Antibody Fv mutations at a helix and strand of a HicA family toxin

The binder, an antibody Fv, covered a helix near the N terminus of a bacterial HicA family addiction module toxin, together with the loop and strand that follow it. All structures and effects on binding described here were computed, not measured.

Target sequence: MKFRQVIEILNEYNITFLRNGKGSHKIYEGTHSGRTWMVVLSYDQLGDDAPKGTLDSIKRQSGIPKRRFRQ

Starting Fv: VH: QVQLVESGPEMRKPGESLKISCKTSGYSFSSSQIAWVRQLPGKGLQWMGIISPKGINKRYHPSVQGHVTMSTDSSLTTAYLQWSSLKASDTGIYYCARGDVLSQLRGFFDSWGQGTLVTVSS VL: DIQLTQSPDSLAVSLGERATINCKSSQSLSLKGSDDNALAWYQHKSGQPPKLLFFWASKRYSGVSDRFSGSGSGTDFTLTIDNLQAEDVALYYCQHRSSDLWNFGQGTKLEIK

In silico complex, binder last:
């Protein structure tokens, strides 16, 4: 799954860019399901593949149903 | 080319319903959010709200919450704004705008519809 | 919620001169842990949709003339138009996105003197 697709999924759940973090980290934040979520992304290009471990972390950080990342 | 094309001018009486549309093209519908921004007579621009591409999340400005409904149809790449009961004070120009979330713009409104004139009078 | 107050409400500037428009926010628009400020500038000409000029306070949008500049941080922001041209006659708005509501300033009307 490309980082472009990850960002589009986050956008569906109101999680959008908030700020830059330490180093090359990009902080995404938003509210859904009655809770505020914060997701840390690190990528060079939107066309890069998100590693499996990174995707697993994004699923946990975002509170988005895991099945959404399979579609 | 990114385009937002709004439905044409509307004339209505108070109490009537209305649904206006914003057809998008030239980009992935999932890569942005759609905002509605209005200009009432003699007033400046007013942000009315913002909606995610699948309509999962919406935020309304308190001044229009409960009075308007935003929605989307992802298969038609279209956003909608609707009233169940118009007021004369709804007369104005209604813009849709997109905020691209993939670029360095990070959701600032880079593309706008041409505006829909809504006139509500007896 | 965050309020944006522009000054002046209107101004008239001679062709070729500099126009300066200020935007003040009721709260800091600086993002935590960043130099970024969550503010944009728009130009709105009669009969046209609004046009993005600057985002993140000072980043010029594609196709915007070098005569325009955006600056400021925290609560105080400035849009400057050098060598004013007739086509610059418009309403100008600042907008923030640092909270749940993405309010515009009240607008500044720019005219040729």
């Amino acid at each position: 799954m490309k980082f472009r697709q990850v960002i589009e999924i986050l956008n569906e759940y109101n999680i959008t860019f908030l700020r830059n973090g330490k180093g090359s980290h990009k902080i995404y934040e938003g509210t859904h399901s009655g809770r505020t979520w914060m997701v840390v992304l690190s990528y060079d290009q939107l066309g890069d593949d998100a590693p499996k471990g990174t995707l697993d972390s994004i699923k946990r950080q975002s509170g988005i149903p895991k099945r959404r990342f399979r579609q | 080319q990114v385009q937002l094309v709004e439905s044409g001018p509307e004339m209505r009486k108070p109490g009537e319903s209305l649904k206006i549309s914003c057809k998008t093209s030239g980009y992935s519908f999932s890569s942005s959010q759609i905002a509605w921004v209005r200009q009432l007579p003699g007033k400046g621009l007013q942000w009315m709200g913002i909606i995610s591409p699948k309509g999962i999340n919406k935020r309304y400005h308190p001044s229009v919450q409960g009075h308007v409904t935003m929605s989307t149809d992802s298969s038609l790449t279209t956003a909608y704004l609707q009233w169940s009961s118009l007021k004369a004070s709804d007369t104005g120009i209604y813009y849709c705008a997109r905020g691209d979330v993939l670029s360095q713009l990070r959701g600032f409104f880079d593309s706008w519809g041409q505006g829909t004139l809504v006139t509500v009078s007896s | 919620d965050i309020q944006l107050t522009q000054s002046p409400d209107s101004l008239a500037v001679s062709l070729g001169e500099r126009a300066t428009i200020n935007c003040k926010s009721s709260q800091s628009l600086s993002l935590k842990g960043s130099d970024d400020n969550a503010l944009a500038w728009y130009q709105h000409k009669s009969g046209q949709p609004p046009k993005l000029l600057f985002f993140w306070a000072s980043k010029r949008y594609s196709g915007v003339s070098d005569r325009f500049s955006g600056s400021g941080s925290g609560t105080d922001f400035t849009l400057t138009i050098d060598n004013l041209q007739a086509e610059d006659v418009a309403l100008y708005y600042c907008q923030h996105r640092s909270s749940d509501l993405w309010n515009f300033g009240q607008g500044t009307k720019l005219e040729i003197k």

Residues were numbered sequentially along each chain, not by an antibody scheme. In the starting complex, heavy-chain CDR-H1 lay against target Glu8 and Asn11, and CDR-H2 against Glu12, Tyr13 and Asn14. CDR-H3 reached target Arg4, Ile7, Asn11, Phe17 and Leu46, while light-chain Lys32 made a backbone hydrogen bond to target Arg19. Each mutant was built on, and compared with, the template, meaning the best design up to that point.

Heavy-chain S30K/S31H was strongly disfavored by the calculation. Ser30 had rested on target Glu8 and made a backbone hydrogen bond to Asn11, while Ser31 lightly touched both. The mutant could not be placed reliably on the target. Larger side chains may have crowded the helix, but the two mutations were not separated.

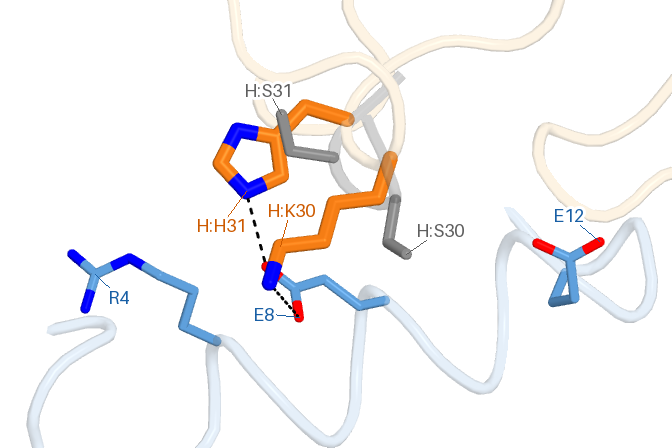
Heavy-chain S30K/S31H near target Arg4, Glu8 and Glu12, with old side chains in gray, new ones in orange and target residues in blue. These views use one predicted model apiece and draw its polar contacts as dashes; the text goes by what most predictions agree on, which may be fewer bonds.

Heavy-chain S31D made predicted binding much weaker. The serine's light contact with target Glu8 and Asn11 gave way to an uncertain binding position. Aspartate is larger and would bring a negative charge close to Glu8, either of which could have been responsible.

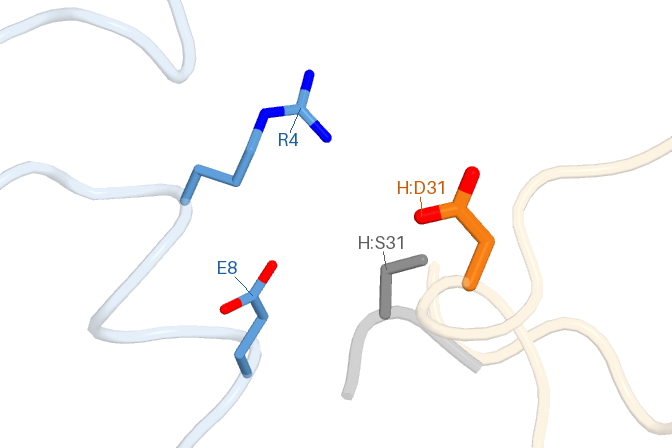
Heavy-chain S31D with target Arg4 and Glu8.

The heavy-chain P53S/L102N mutant ranked far worse. Pro53 had only grazed target Asn11, whereas Leu102 had covered Arg4, Ile7 and Leu46, and no dependable complex emerged without them. Asparagine would suit that largely nonpolar patch poorly, although removing the proline could also have loosened CDR-H2.

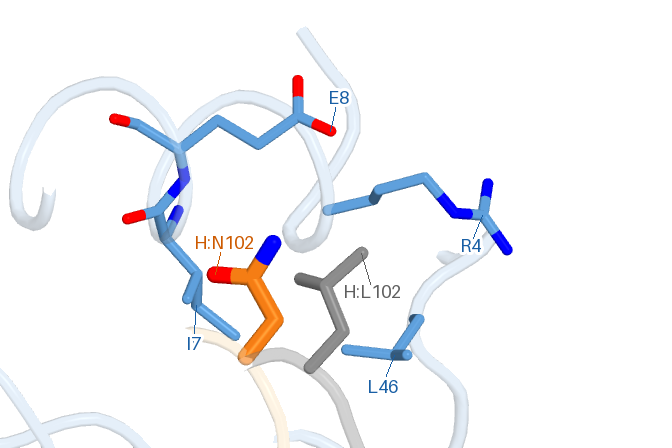
Heavy-chain L102N, laid onto the earlier design's pose, with target Arg4, Ile7, Glu8 and Leu46.

Heavy-chain S32H was expected to hurt binding severely. Ser32 had formed a backbone hydrogen bond to target Asn11, and with histidine the Fv had no well-defined placement. The ring may have been too bulky for the close approach that such a bond requires.

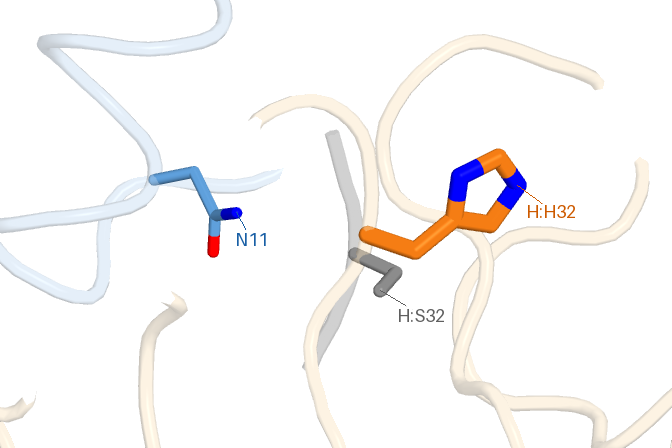
Heavy-chain S32H with target Asn11.

With heavy-chain P53E, predicted binding was much weaker. The proline's marginal contact with target Asn11 did little to explain why the modelled complex became unreliable. Proline may have held the loop in shape, and glutamate would also add negative charge near an acidic helix face.

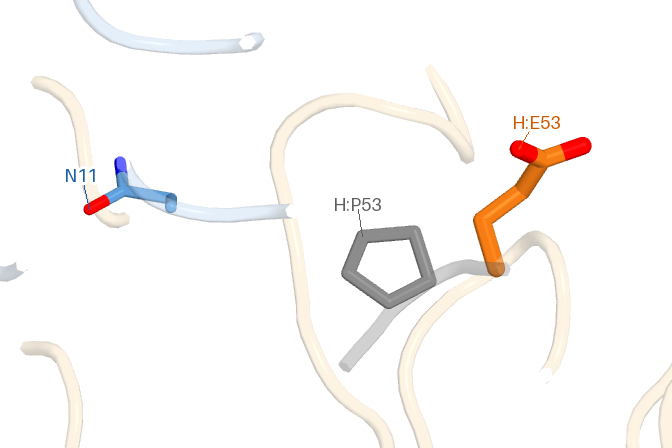
Heavy-chain P53E with target Asn11.

Heavy-chain S28A/N57V ranked better and became the template. Position 28 only skimmed target Glu8 with either residue, but Val57 lay against Tyr13 as well as Asn14, which Asn57 had already contacted. Heavy-chain Gln33 replaced Arg59 as the hydrogen-bond partner of target Asn14, while heavy-chain Pro53 settled against target Asn11 and Gln104 against Phe17. A compact nonpolar residue may have seated CDR-H2 better, though this mutant did not isolate it.

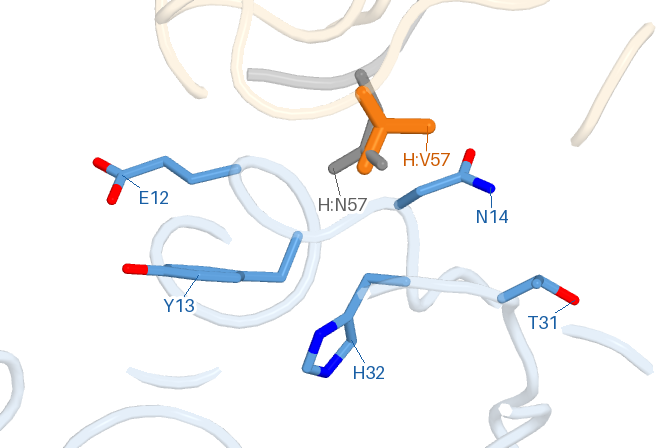
Heavy-chain N57V with target Glu12, Tyr13, Asn14, Thr31 and His32.

The calculation strongly disfavored heavy-chain L102V combined with light-chain G33N. The shorter valine retained target Leu46 but no longer reached Arg4 or Ile7. Light-chain Asn33 lacked the glycine's faint contact with target Arg19, and light-chain Trp56 came away from target Phe17. Poorer coverage of the helix was a plausible cause, but the light-chain mutation could have contributed.

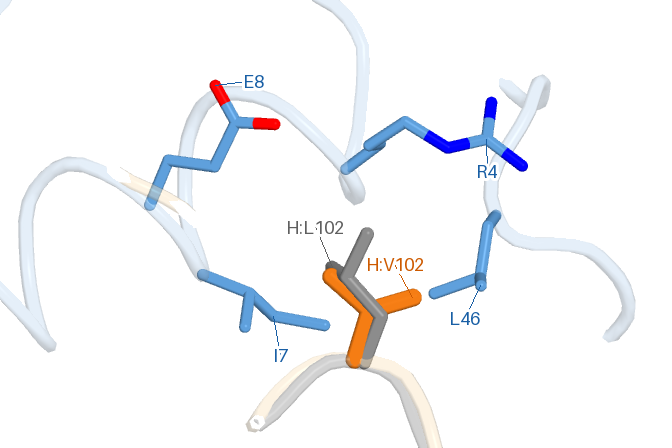
Heavy-chain L102V with target Arg4, Ile7, Glu8 and Leu46.

Heavy-chain S30K with light-chain K32Q left predicted binding about the same, and neither was kept. Heavy-chain Lys30 exchanged the serine's hydrogen bond to target Glu8 for a salt bridge and preserved the backbone bond to Asn11. Light-chain Gln32 kept the backbone bond to target Arg19. Tolerance of lysine here suggested that histidine had been the problem in S30K/S31H, although the templates differed.

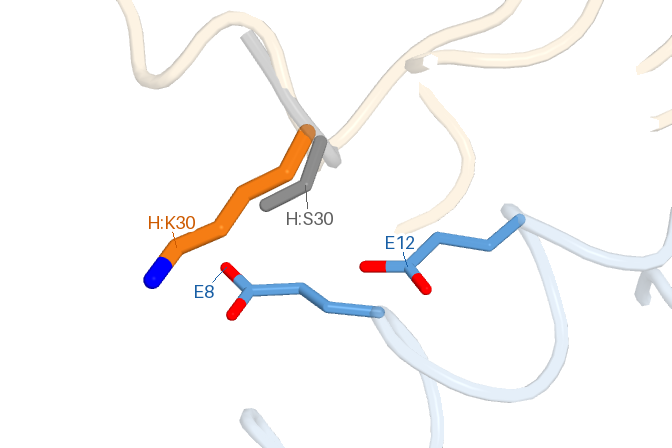
Heavy-chain S30K with target Glu8 and Glu12.

The heavy-chain reversion A28S was favored by the calculation and was carried forward. Where alanine had scarcely met target Glu8, the serine hydroxyl hydrogen-bonded to it. Heavy-chain Ser30 switched its hydrogen bond from Glu8 to Glu12, which heavy-chain Pro53 now also contacted, so each glutamate had a serine partner. The new template differed from the start only by N57V, showing that valine was favorable by itself.

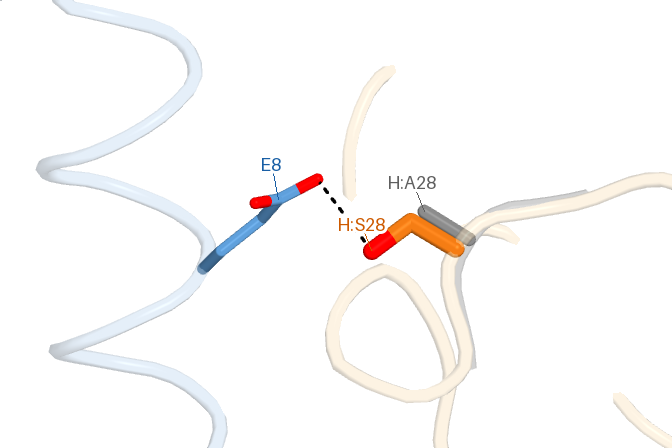
Heavy-chain A28S with target Glu8.

Heavy-chain V57I ranked worse. Valine had contacted target Asn14 in this template, and isoleucine added Tyr13 and His32. Heavy-chain Ser52, Lys54 and Gly55 gained hydrogen bonds to target Glu12, but Ser30 lost its own, Ser31 left target Glu8 and Pro53 left Asn11. The extra methylene appeared to shift the Fv, enlarging the CDR-H2 contact at the expense of CDR-H1.

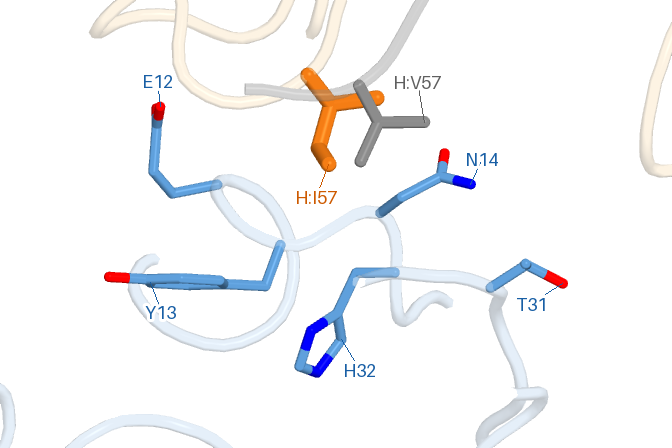
Heavy-chain V57I with target Glu12, Tyr13, Asn14, Thr31 and His32.

Predicted binding was far weaker for heavy-chain V101N with light-chain W56L. Val101 had rested against target Asn11, whereas Asn101 lay on Thr16 and made a backbone hydrogen bond with Phe17, which heavy-chain Arg106 also engaged. Light-chain Leu56 lost the tryptophan's slight contact with target Leu18. Heavy-chain Ser28 and Ser31 released target Glu8, and Ser30 lost its bond to Glu12. New strand contacts apparently could not replace those on the helix, whichever mutation caused the shift.

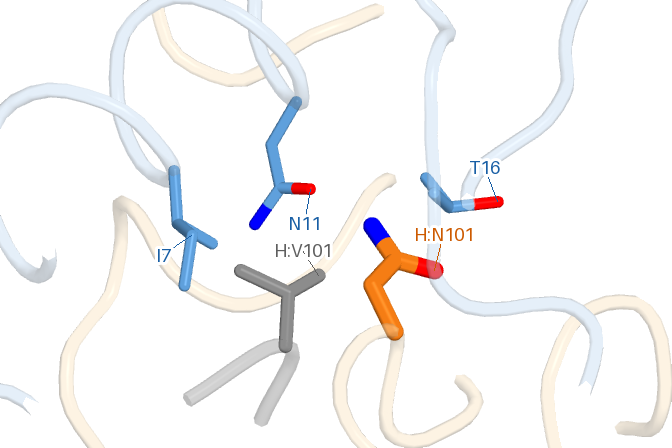
Heavy-chain V101N with target Ile7, Asn11 and Thr16.

Heavy-chain S31N was expected to hurt binding. Serine had fitted against target Glu8, while asparagine only brushed Glu8 and Asn11. Because this side chain was neutral, charge alone could not account for the losses at position 31. Limited room fitted the histidine, aspartate and asparagine results alike.

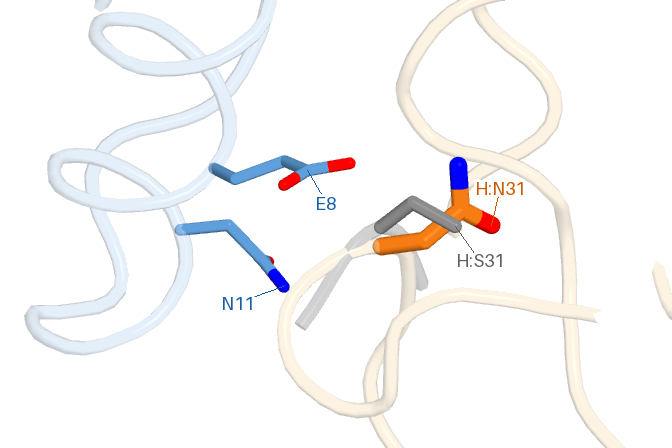
Heavy-chain S31N with target Glu8 and Asn11.

Heavy-chain S52T with light-chain K32P gave stronger predicted binding, and both entered the template. Thr52 preserved the serine's hydrogen bond to the backbone of target Glu12 and added contact with Asn14, presumably through its methyl group. Light-chain position 32 made only glancing contact with target Arg19 before and after. The visible gain was at the threonine, but an effect of proline on CDR-L1 could not be excluded.

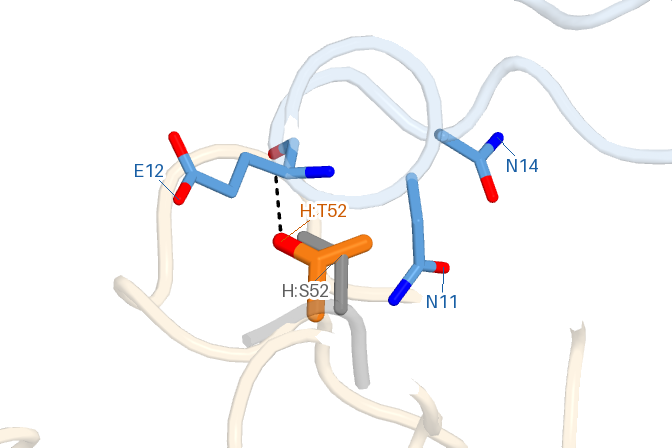
Heavy-chain S52T with target Asn11, Glu12 and Asn14.

Heavy-chain T52S/V57N ranked far worse. Ser52 kept the bond to the target Glu12 backbone but leaned on Glu12 instead of Asn14, and Asn57 retained Asn14 but not the valine's contact with His32. Heavy-chain Ser30 and Gln33 lost their bonds to target Glu12 and Asn14, respectively, and Pro53 left Asn11. This mutant amounted to the starting Fv plus light-chain K32P, so that proline could not sustain the gains without the CDR-H2 pair.

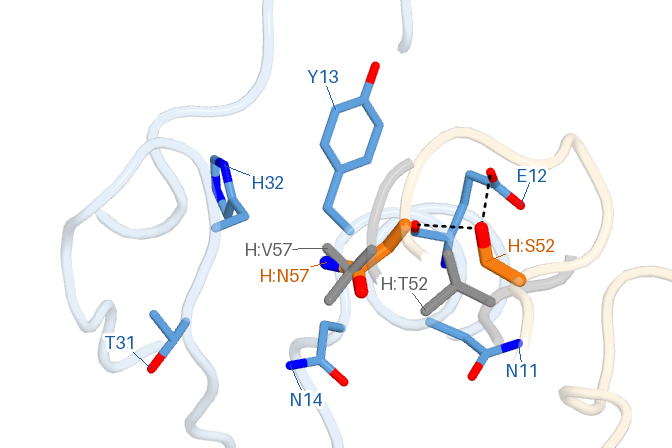
Heavy-chain T52S/V57N with target Asn11, Glu12, Tyr13, Asn14, Thr31 and His32.

The calculation disfavored heavy-chain S30T/Q104I. Thr30 kept the backbone bond to target Asn11 but hydrogen-bonded to Glu8 instead of Glu12, and Ile104 lost the glutamine's contact with Phe17. The bond from heavy-chain Ser28 to target Glu8 and the salt bridge from heavy-chain Lys54 to Glu12 both disappeared. CDR-H2 gained hydrogen bonds to Glu12, much as in V57I, suggesting a similar shift that could not be assigned to either mutation.

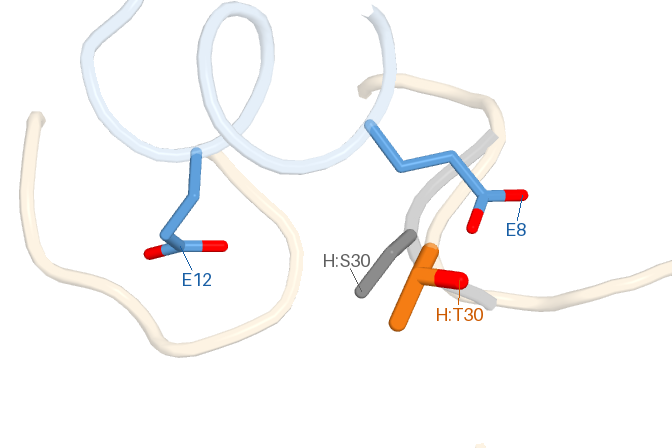
Heavy-chain S30T with target Glu8 and Glu12.

For heavy-chain I56W/L102Y, predicted binding was much weaker. Trp56 extended the isoleucine's contact with target Tyr13 to Glu12 and Arg68. Tyr102 kept Arg4 and Ile7, reached Leu46 and hydrogen-bonded to Glu8. CDR-H2 again gained bonds to target Glu12, while heavy-chain Ser28 and Ser31 lost Glu8 and Ser30 lost Glu12. One or both aromatic rings probably displaced CDR-H1, and their broader contacts did not compensate.

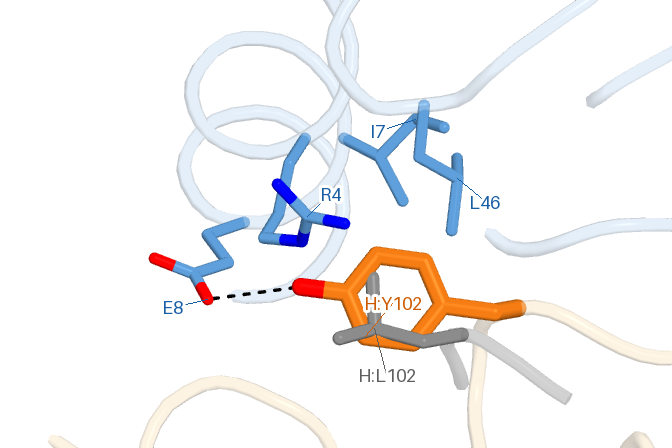
Heavy-chain L102Y with target Arg4, Ile7, Glu8 and Leu46.

Heavy-chain S30R ranked level with the template and was not adopted. Arginine maintained the contact with target Glu8 and the backbone bond to Asn11, but gave up the serine's bond to Glu12 and approached the like-charged Arg68. Modest gains nearby, including heavy-chain Ile56 against target Glu12 and Val57 against Tyr13, may have offset these costs.

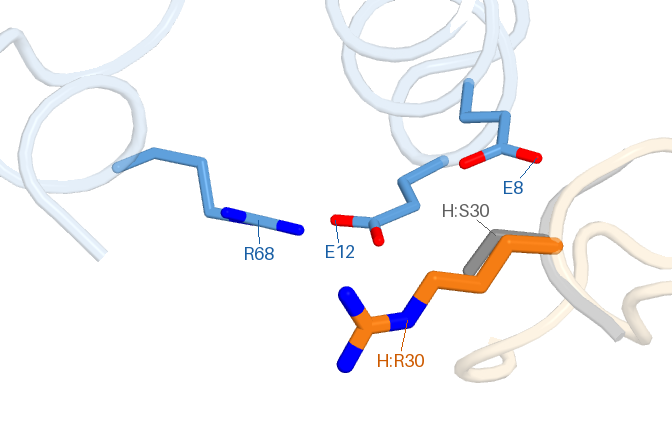
Heavy-chain S30R with target Glu8, Glu12 and Arg68.

Heavy-chain Q104E had no appreciable effect on predicted binding and was not retained. Glutamate lost the glutamine's contact with target Phe17, and heavy-chain Arg106 took over that ring. The exchange suggested that Phe17 did not need a particular partner.

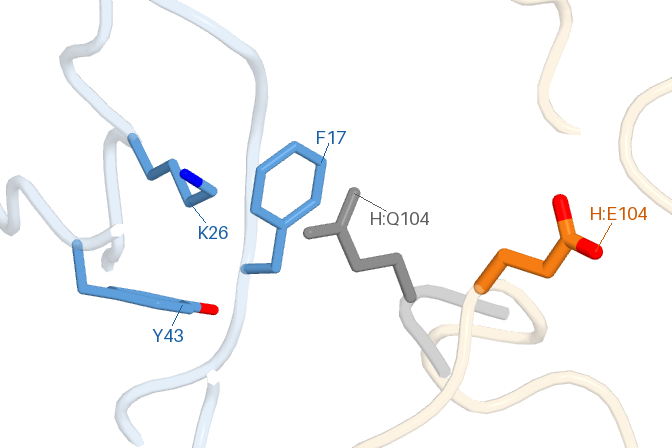
Heavy-chain Q104E with target Phe17, Lys26 and Tyr43.

The best design overall carried heavy-chain S52T/N57V and light-chain K32P. It ranked far better than the starting Fv, and its interface was predicted with confidence.

Final Fv: VH: QVQLVESGPEMRKPGESLKISCKTSGYSFSSSQIAWVRQLPGKGLQWMGIITPKGIVKRYHPSVQGHVTMSTDSSLTTAYLQWSSLKASDTGIYYCARGDVLSQLRGFFDSWGQGTLVTVSS VL: DIQLTQSPDSLAVSLGERATINCKSSQSLSLPGSDDNALAWYQHKSGQPPKLLFFWASKRYSGVSDRFSGSGSGTDFTLTIDNLQAEDVALYYCQHRSSDLWNFGQGTKLEIK

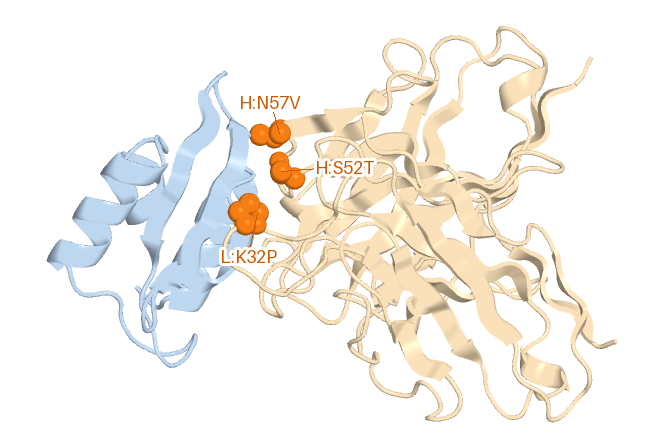
The final complex, with the target in pale blue, the Fv in pale orange and side chains that differ from the start as orange spheres.

Overall, the predictions favored a close heavy-chain fit over target Glu8, Asn11, Glu12 and Asn14. In CDR-H1 this meant small polar residues: heavy-chain Ser28 bonding to target Glu8, Ser31 resting against it, Ser32 making a backbone bond to Asn11, and Gln33 linking Asn11 and Asn14. Heavy-chain position 30 was more permissive, accepting lysine or arginine without benefit while its backbone bond to Asn11 persisted.

In CDR-H2, the predictions favored Pro53 and compact branched side chains around target Asn14, with valine preferred to asparagine or isoleucine at heavy-chain position 57. Thr52, which bonded to the target Glu12 backbone, and Ile56, against Tyr13, were supported only by paired mutations. The same limit applied to the aliphatic CDR-H3 residues, Val101 against target Asn11 and Leu102 over Arg4 and Ile7. Heavy-chain position 104 and light-chain position 32 appeared less demanding.

The calculations argued against larger residues at heavy-chain positions 31 and 32, acidic residues at 31 and 53, and added bulk that gained contacts elsewhere while drawing CDR-H1 away from the target helix.